The target is a bacterial transcriptional regulator of the ArsR family.

Target sequence: MAKLNDQTLEHVAQRFKILGEPMRLRLLACLQQGERCVQDLVSETGAGQANVSKHLSLMISHGILGRRKEGLHVYYFIADDSVYDLCDLVCESIAEKAEGVQRLFSQAGG

Starting antibody Fv, numbered sequentially along each chain: VH: EVQLVQSGAEVKKPGESLKISCKGSGYTFTLSNIGWVRQMPGKGLEWMGIIFIGTSDTRYSPSFQGQVTISADKSITTAYLQWSSLKASDTAMYYCARSDHGHEYMFDHWGQGTLVTVSS VL: DIVMTQTPLSSPVTLGQPASISCRSSQSFVGPMRGNLFYWLQQRPGQPPRLLIYEISKRLSGVPDRFSGSGAGTDFTLKISRVEAEDVGVYYCMQGVRLPLTFGGGTKVEIK

Computed backbone of the complex, before any changes:
Amino acid sequence: MAKLNDQTLEHVAQRFKILGEPMRLRLLACLQQGERCVQDLVSETGAGQANVSKHLSLMISHGILGRRKEGLHVYYFIADDSVYDLCDLVCESIAEKAEGVQRLFSQAGG
Amino acid sequence: EVQLVQSGAEVKKPGESLKISCKGSGYTFTLSNIGWVRQMPGKGLEWMGIIFIGTSDTRYSPSFQGQVTISADKSITTAYLQWSSLKASDTAMYYCARSDHGHEYMFDHWGQGTLVTVSS
Amino acid sequence: DIVMTQTPLSSPVTLGQPASISCRSSQSFVGPMRGNLFYWLQQRPGQPPRLLIYEISKRLSGVPDRFSGSGAGTDFTLKISRVEAEDVGVYYCMQGVRLPLTFGGGTKVEIK
């Protein structure tokens, strides 16, 4: 585990708070395939544009996303792909616990 | 029509430098990515790396990290693969392939290939 | 790295008969958010590779409907329902789930 002090604790806590929102995780899933503009993200998520823009801005301000202008469009992309490693870890942990609980009840006879 | 045209075949000696090119046309270059693939004589395909043209970010296969440089010149819609010092083991066919910026590994168009021969 | 293992290495087929190519990955594609980034390529003799299938089962525009892809988890299949002379070549699977991108070793389809 990385060495934690008061300053690093705050930064680590912020990252988990940012990722602890279902809409932001959905937006990250959309951006895995490549960059998207706001209209693409609205279409793919079914959320309102103001809501999508708010979550994108938050993730940009914390260095998770980047953006670039191309002509009349703004395209968003993943700037910190370690978020996918974290998602993979959490998903695997949840799956292992679900299997473990299932085995425990089976071994206990029910 | 989307086209990728690569520079011609090269015959080089070990230790020489080389820069091969891949010129894209028929699409918006900055809304795309260019990957490079090696095929050694009689062998399969190996991914070398990719440049995301819009951001100029590059990613390399660990097998090629530090061995080649991938770059692009947006003004002439051209991507490059470059060696500072060739080895005989670099003898191969090299392909460029493009993807749309929204589907970064869907290589839907390929260059004709550049044969590089390195011999003493 | 995700290792992609193709079988068979060579598939001689009578013209008009089906061919089936398997690709097995060393890691399951179910867990990651990018689990459908799986592709099939064709390389005809003396030609560059050509994309046939993306997202496991979607045909690229212009690819005949005799080509079909399927699979999940670690097991993926490319089928050619009726092999034609123009289908001779080497077929590769590719994964885009996790860098580095990796290819299978190739399956040579030829007419016997």

All structures and binding effects here are computed predictions, not measurements.

## Mutant 1

Heavy T28R + H101A + H103Y ranks far worse than the starting design. The mutant cannot be placed reliably on the target, so the old contacts are our only clue. Heavy T28 and H103 only graze the surface, whereas heavy H101 hydrogen-bonds to target E35 and packs against target E35 and Y75. Losing that ring is a plausible cause, though no substitution is tested alone.

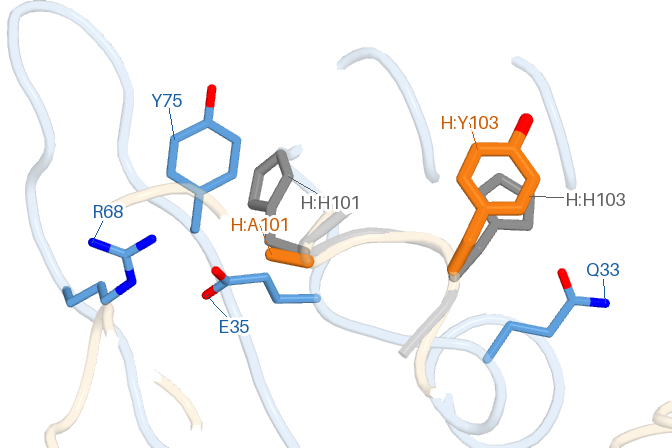
Heavy H101A + H103Y laid onto the starting pose, with old side chains in gray, new ones in orange and target Q33, E35, R68 and Y75 in blue. Dashes in these pictures mark polar contacts in a single prediction; the description keeps to bonds found in a majority of the models.

## Mutant 2

With heavy T28L + G54A + T55E, predicted affinity decreases sharply, and no dependable complex emerges. In the starting design, heavy G54 brushes target R68 and heavy T55 rests on target F77. A charged glutamate may suit that aromatic neighbor poorly, especially with the acidic target E35 nearby.

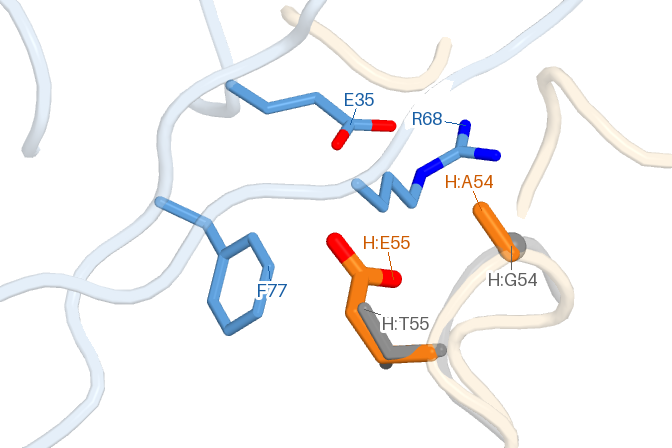
Heavy G54A + T55E laid onto the starting pose, beside target E35, R68 and F77.

## Mutant 3

Heavy T55W + R59S + G102Q is predicted to improve binding and becomes the parent sequence. The broad ring of heavy W55 keeps the contact with target F77 and extends to target E35 and R68. Heavy Q102 retains the backbone hydrogen bond to target R36 and adds a bond to target D40.

These gains apparently outweigh two losses: the salt bridge from heavy R59 to target D81, and a backbone hydrogen bond between light R34 and target Q32.

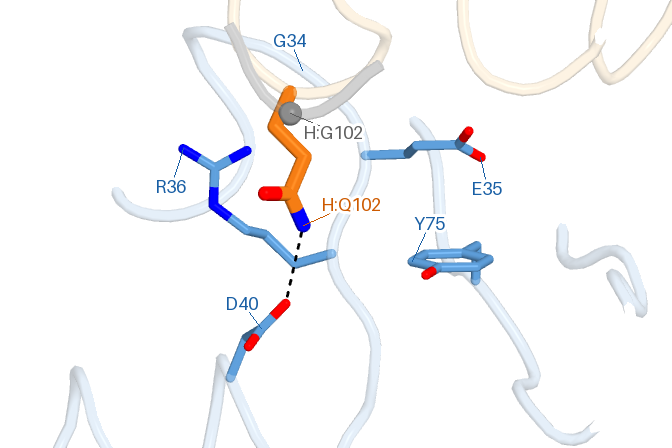
Heavy G102Q among target G34, E35, R36, D40 and Y75.

## Mutant 4

Heavy L31N + W55R ranks about level with the parent sequence, which is kept. Heavy N31 trades packing on target E70 for a hydrogen bond to target R68. Heavy R55 still lies against target F77 and forms a salt bridge with target E35, but gives up tryptophan's wider packing. Elsewhere, heavy H101 bonds to target R68 and light R98 pairs with target D85. The polar gains seem to balance the lost packing.

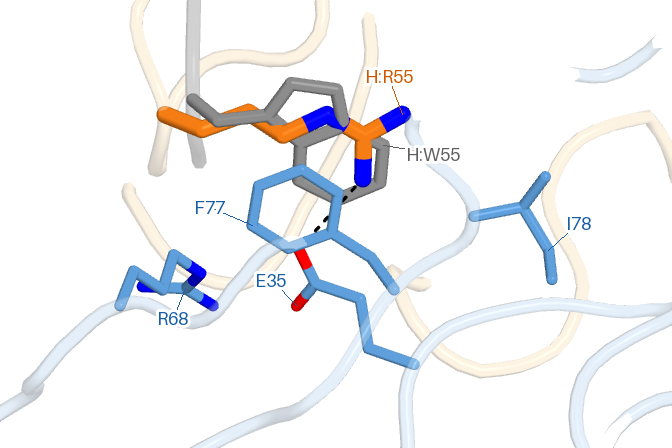
Heavy W55R beside target E35, R68, F77 and I78.

## Mutant 5

Combining heavy H101L + E104N with light G31R is predicted to impair binding severely, leaving no trustworthy pose. In the parent sequence, heavy H101 and E104 hold target Q33 to E35 through packing and backbone hydrogen bonds, while light G31 has no steady partner. Changing both heavy residues may loosen that hold.

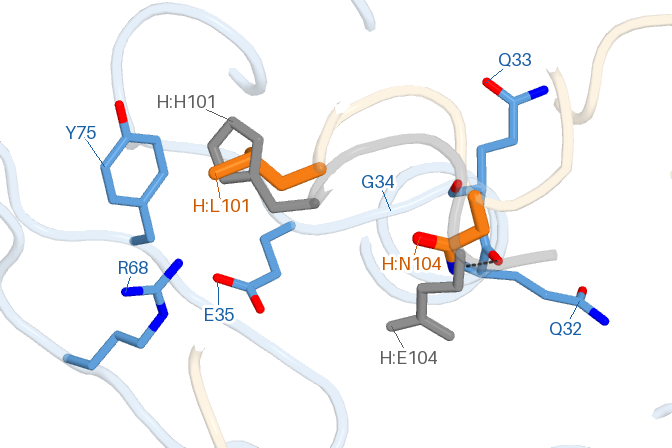
Heavy H101L + E104N with target Q32 to E35, R68 and Y75.

## Mutant 6

Heavy Q102R + light P32S increases predicted affinity, and both substitutions join the parent sequence. Heavy R102 turns the hydrogen bond with target D40 into a salt bridge. It also packs against target R36 and keeps its backbone bond there, so the closeness of the two positive charges appears tolerable.

Light S32 hydrogen-bonds to target D88, where the parent's proline makes no steady contact. Light N36 gains a bond to target Q32 and light R98 a salt bridge with target D85, although light M33 loses its packing on target A29. Either substitution, or both, could drive the improvement.

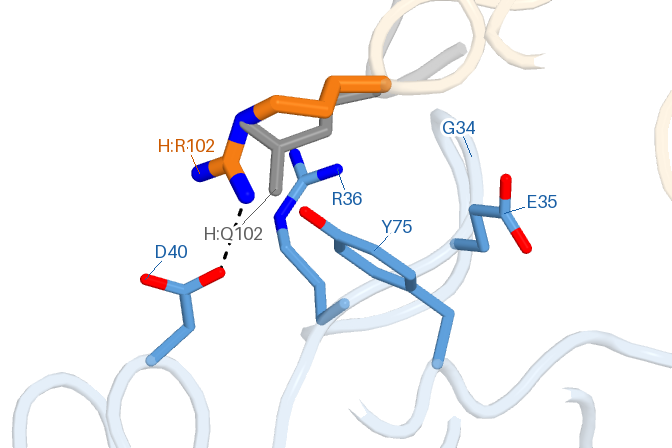
Heavy Q102R among target G34, E35, R36, D40 and Y75.

## Mutant 7

Heavy H101G + light L37R is far inferior by the score. Heavy G101 keeps the backbone bond to target E35 but loses histidine's additional hydrogen bond and its packing on target E35 and Y75. Light R37 still packs on target Q33 and bonds to the backbone of target Q32, yet the links from light E55 to target Q33 and light R98 to target D85 disappear. The missing histidine side chain probably matters, though the arginine may share the blame.

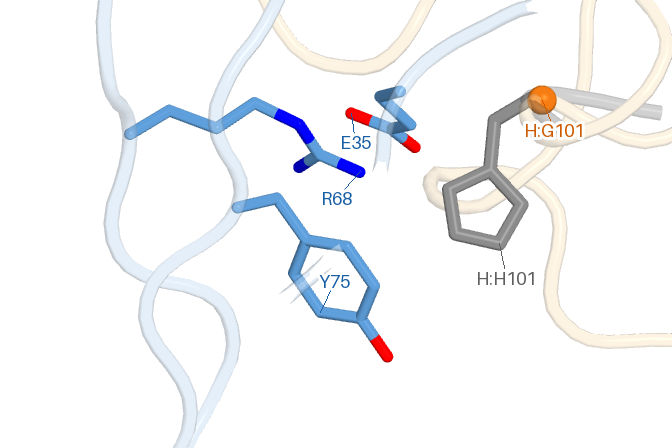
Heavy H101G beside target E35, R68 and Y75.

## Mutant 8

Light G31Q + S32I ranks worse than the parent sequence. Light Q31 reaches target A95, while light I32 replaces the hydrogen bond to target D88 with simple packing. A hydrophobic side chain against a carboxylate is likely a poor trade, and light N36 also loses its bond to target Q32.

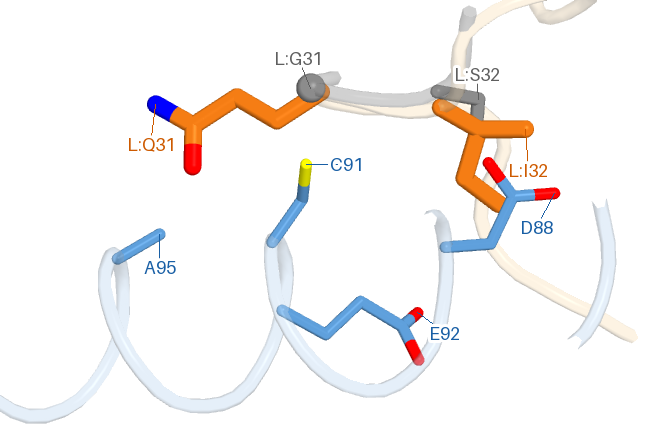
Light G31Q + S32I alongside target D88, C91, E92 and A95.

## Mutant 9

Heavy H103T + E104Q brings a large decrease in predicted affinity. Both original residues pack on target Q33, and heavy E104 also bonds to its backbone and rests on target G34. Neither replacement keeps a steady contact, and the antibody shifts position. Even conservative-looking changes seem able to unseat this part of heavy CDR3.

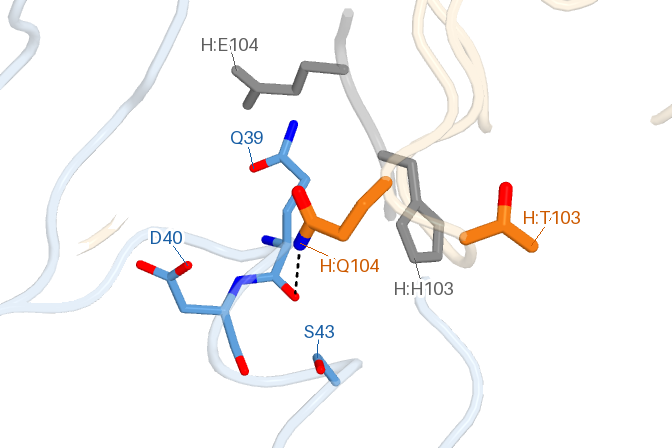
Heavy H103T + E104Q, with the parent antibody laid onto the new pose near target Q39, D40 and S43.

## Mutant 10

Light S32R + M33S + N36S ranks far worse, and its binding position is uncertain. In the parent sequence, light M33 nestles against target L25, Y84 and C87, while light S32 and N36 hydrogen-bond to target D88 and Q32, respectively. Serine is probably too small and polar to replace methionine on that hydrophobic patch, and both flanking bonds are put at risk too.

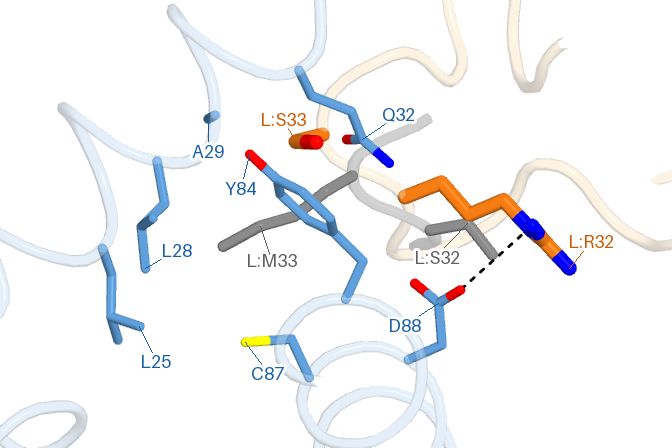
Light S32R + M33S with target L25, L28, A29, Q32, Y84, C87 and D88.

## Mutant 11

Heavy G54E + E104H is predicted to impair binding greatly. No reliable complex is available to show why. Histidine may disturb the backbone pairing of heavy 104 with target Q33, or glutamate may fit badly where the small, flexible heavy G54 skims target R68.

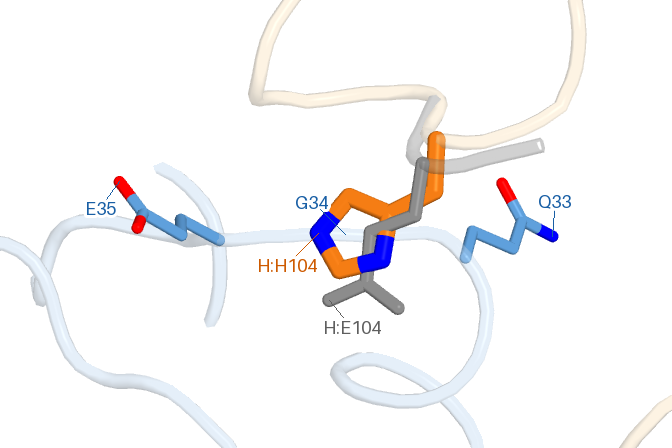
Heavy E104H beside target Q33, G34 and E35.

## Mutant 12

Light G31Y + R34K leaves predicted affinity essentially unchanged and is not carried forward. Light Y31 packs along target C91, E92 and A95 and hydrogen-bonds to target E99. Light K34 preserves arginine's salt bridge with target D81 and packing on target Y84, but drops its contacts with target Q32. The two effects may cancel, or both may be small.

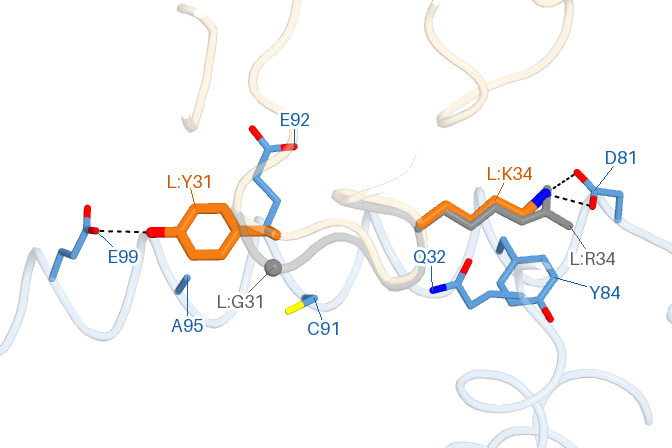
Light G31Y + R34K with target Q32, D81, Y84, C91, E92, A95 and E99.

## Mutant 13

Heavy H101I + light M33F + light L37N is inferior by the score. Heavy I101 preserves the backbone bond to target E35 and the packing on target E35 and Y75, but cannot supply histidine's side-chain hydrogen bond. Light F33 stays on the hydrophobic patch, exchanging target L25 for L28 and A29, while light N37 only grazes target Q32 and Q33. Light N36 and R98 also lose their polar links, so the cost may be spread over several sites.

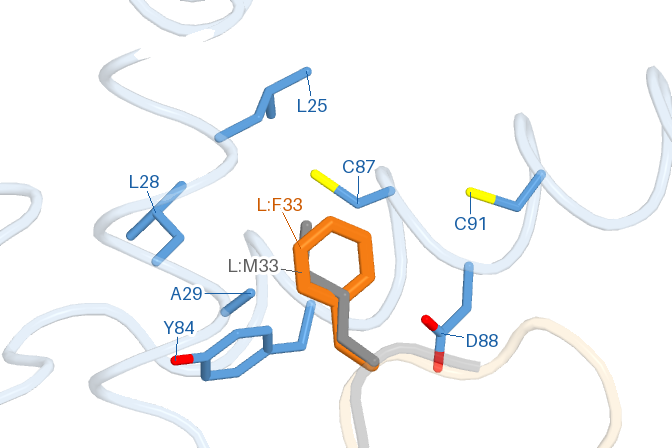
Light M33F among target L25, L28, A29, Y84, C87, D88 and C91.

## Mutant 14

For heavy L31F + H101D, predicted affinity decreases steeply, and the complex cannot be modelled with confidence. Aspartate would put a negative charge where heavy H101 bonds to target E35, making repulsion a reasonable suspect. Phenylalanine also adds bulk where heavy L31 meets target E70.

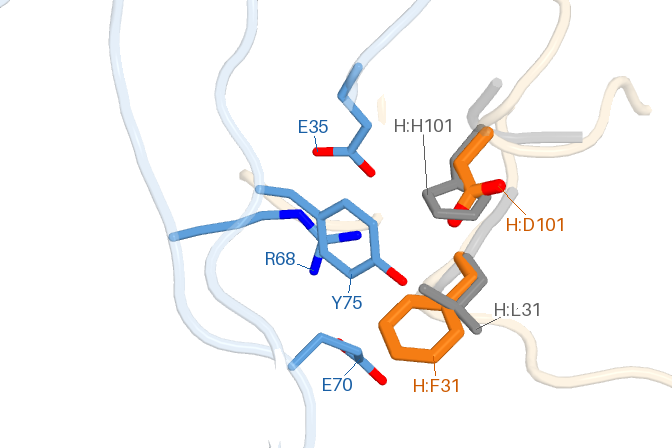
Heavy L31F + H101D laid onto the parent pose, beside target E35, R68, E70 and Y75.

## Mutant 15

Heavy R102P + E104Y ranks worse than the parent sequence. Heavy Y104 keeps the backbone pairing with target Q33, packs more widely and bonds to the backbone of target L31 and I78. Heavy P102 engages target E35 but gives up the salt bridge with target D40 and the contacts with target R36, while heavy W55 loses its packing on target E35. Those losses plausibly outweigh what tyrosine adds.

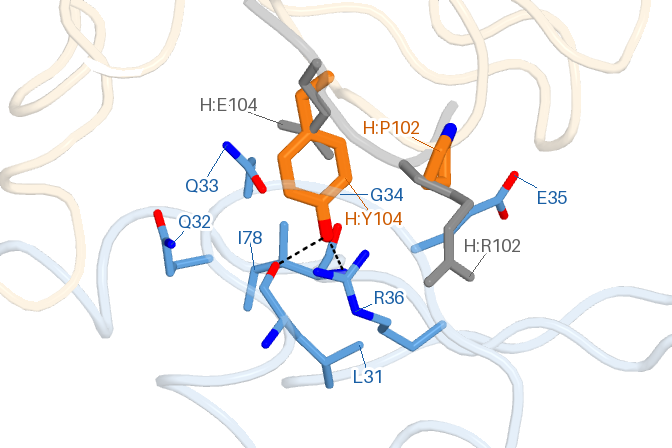
Heavy R102P + E104Y with target L31 to R36 and I78.

## What this target wants

The best design is mutant 6, which ranks far better than the start and has a confidently predicted interface. Relative to the start, it carries heavy T55W + R59S + G102R and light P32S.

Final sequence: VH: EVQLVQSGAEVKKPGESLKISCKGSGYTFTLSNIGWVRQMPGKGLEWMGIIFIGWSDTSYSPSFQGQVTISADKSITTAYLQWSSLKASDTAMYYCARSDHRHEYMFDHWGQGTLVTVSS VL: DIVMTQTPLSSPVTLGQPASISCRSSQSFVGSMRGNLFYWLQQRPGQPPRLLIYEISKRLSGVPDRFSGSGAGTDFTLKISRVEAEDVGVYYCMQGVRLPLTFGGGTKVEIK

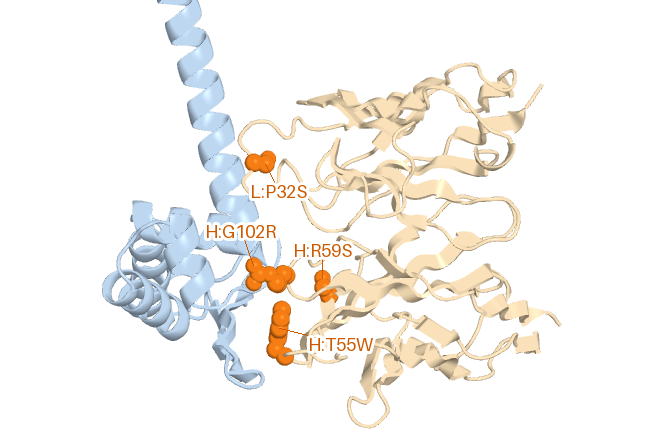
The final complex, with the target in pale blue, the antibody in pale orange and side chains that differ from the start as orange spheres.

The predictions favor a heavy CDR3 that follows the target loop from Q33 to R36. Histidine at heavy 101 offers both packing and hydrogen bonding, arginine at heavy 102 reaches target D40, and heavy H103 and E104 hold target Q33. Heavy 55 suits a large side chain spanning target E35 and F77: tryptophan, or arginine when paired with heavy L31N.

On the light chain, they favor methionine at 33 against the hydrophobic face of the target's helices, with leucine at 37 on target Q33. Polar partners surround these: light S32 and N36 for target D88 and Q32, and positive charges at light 34 and 98 for target D81 and D85.

The predictions argue against replacing heavy H101 or E104, placing acids near target E35, shrinking light M33 or putting a hydrophobic side chain against target D88. Because every mutant combines substitutions, these preferences for individual positions remain inferences.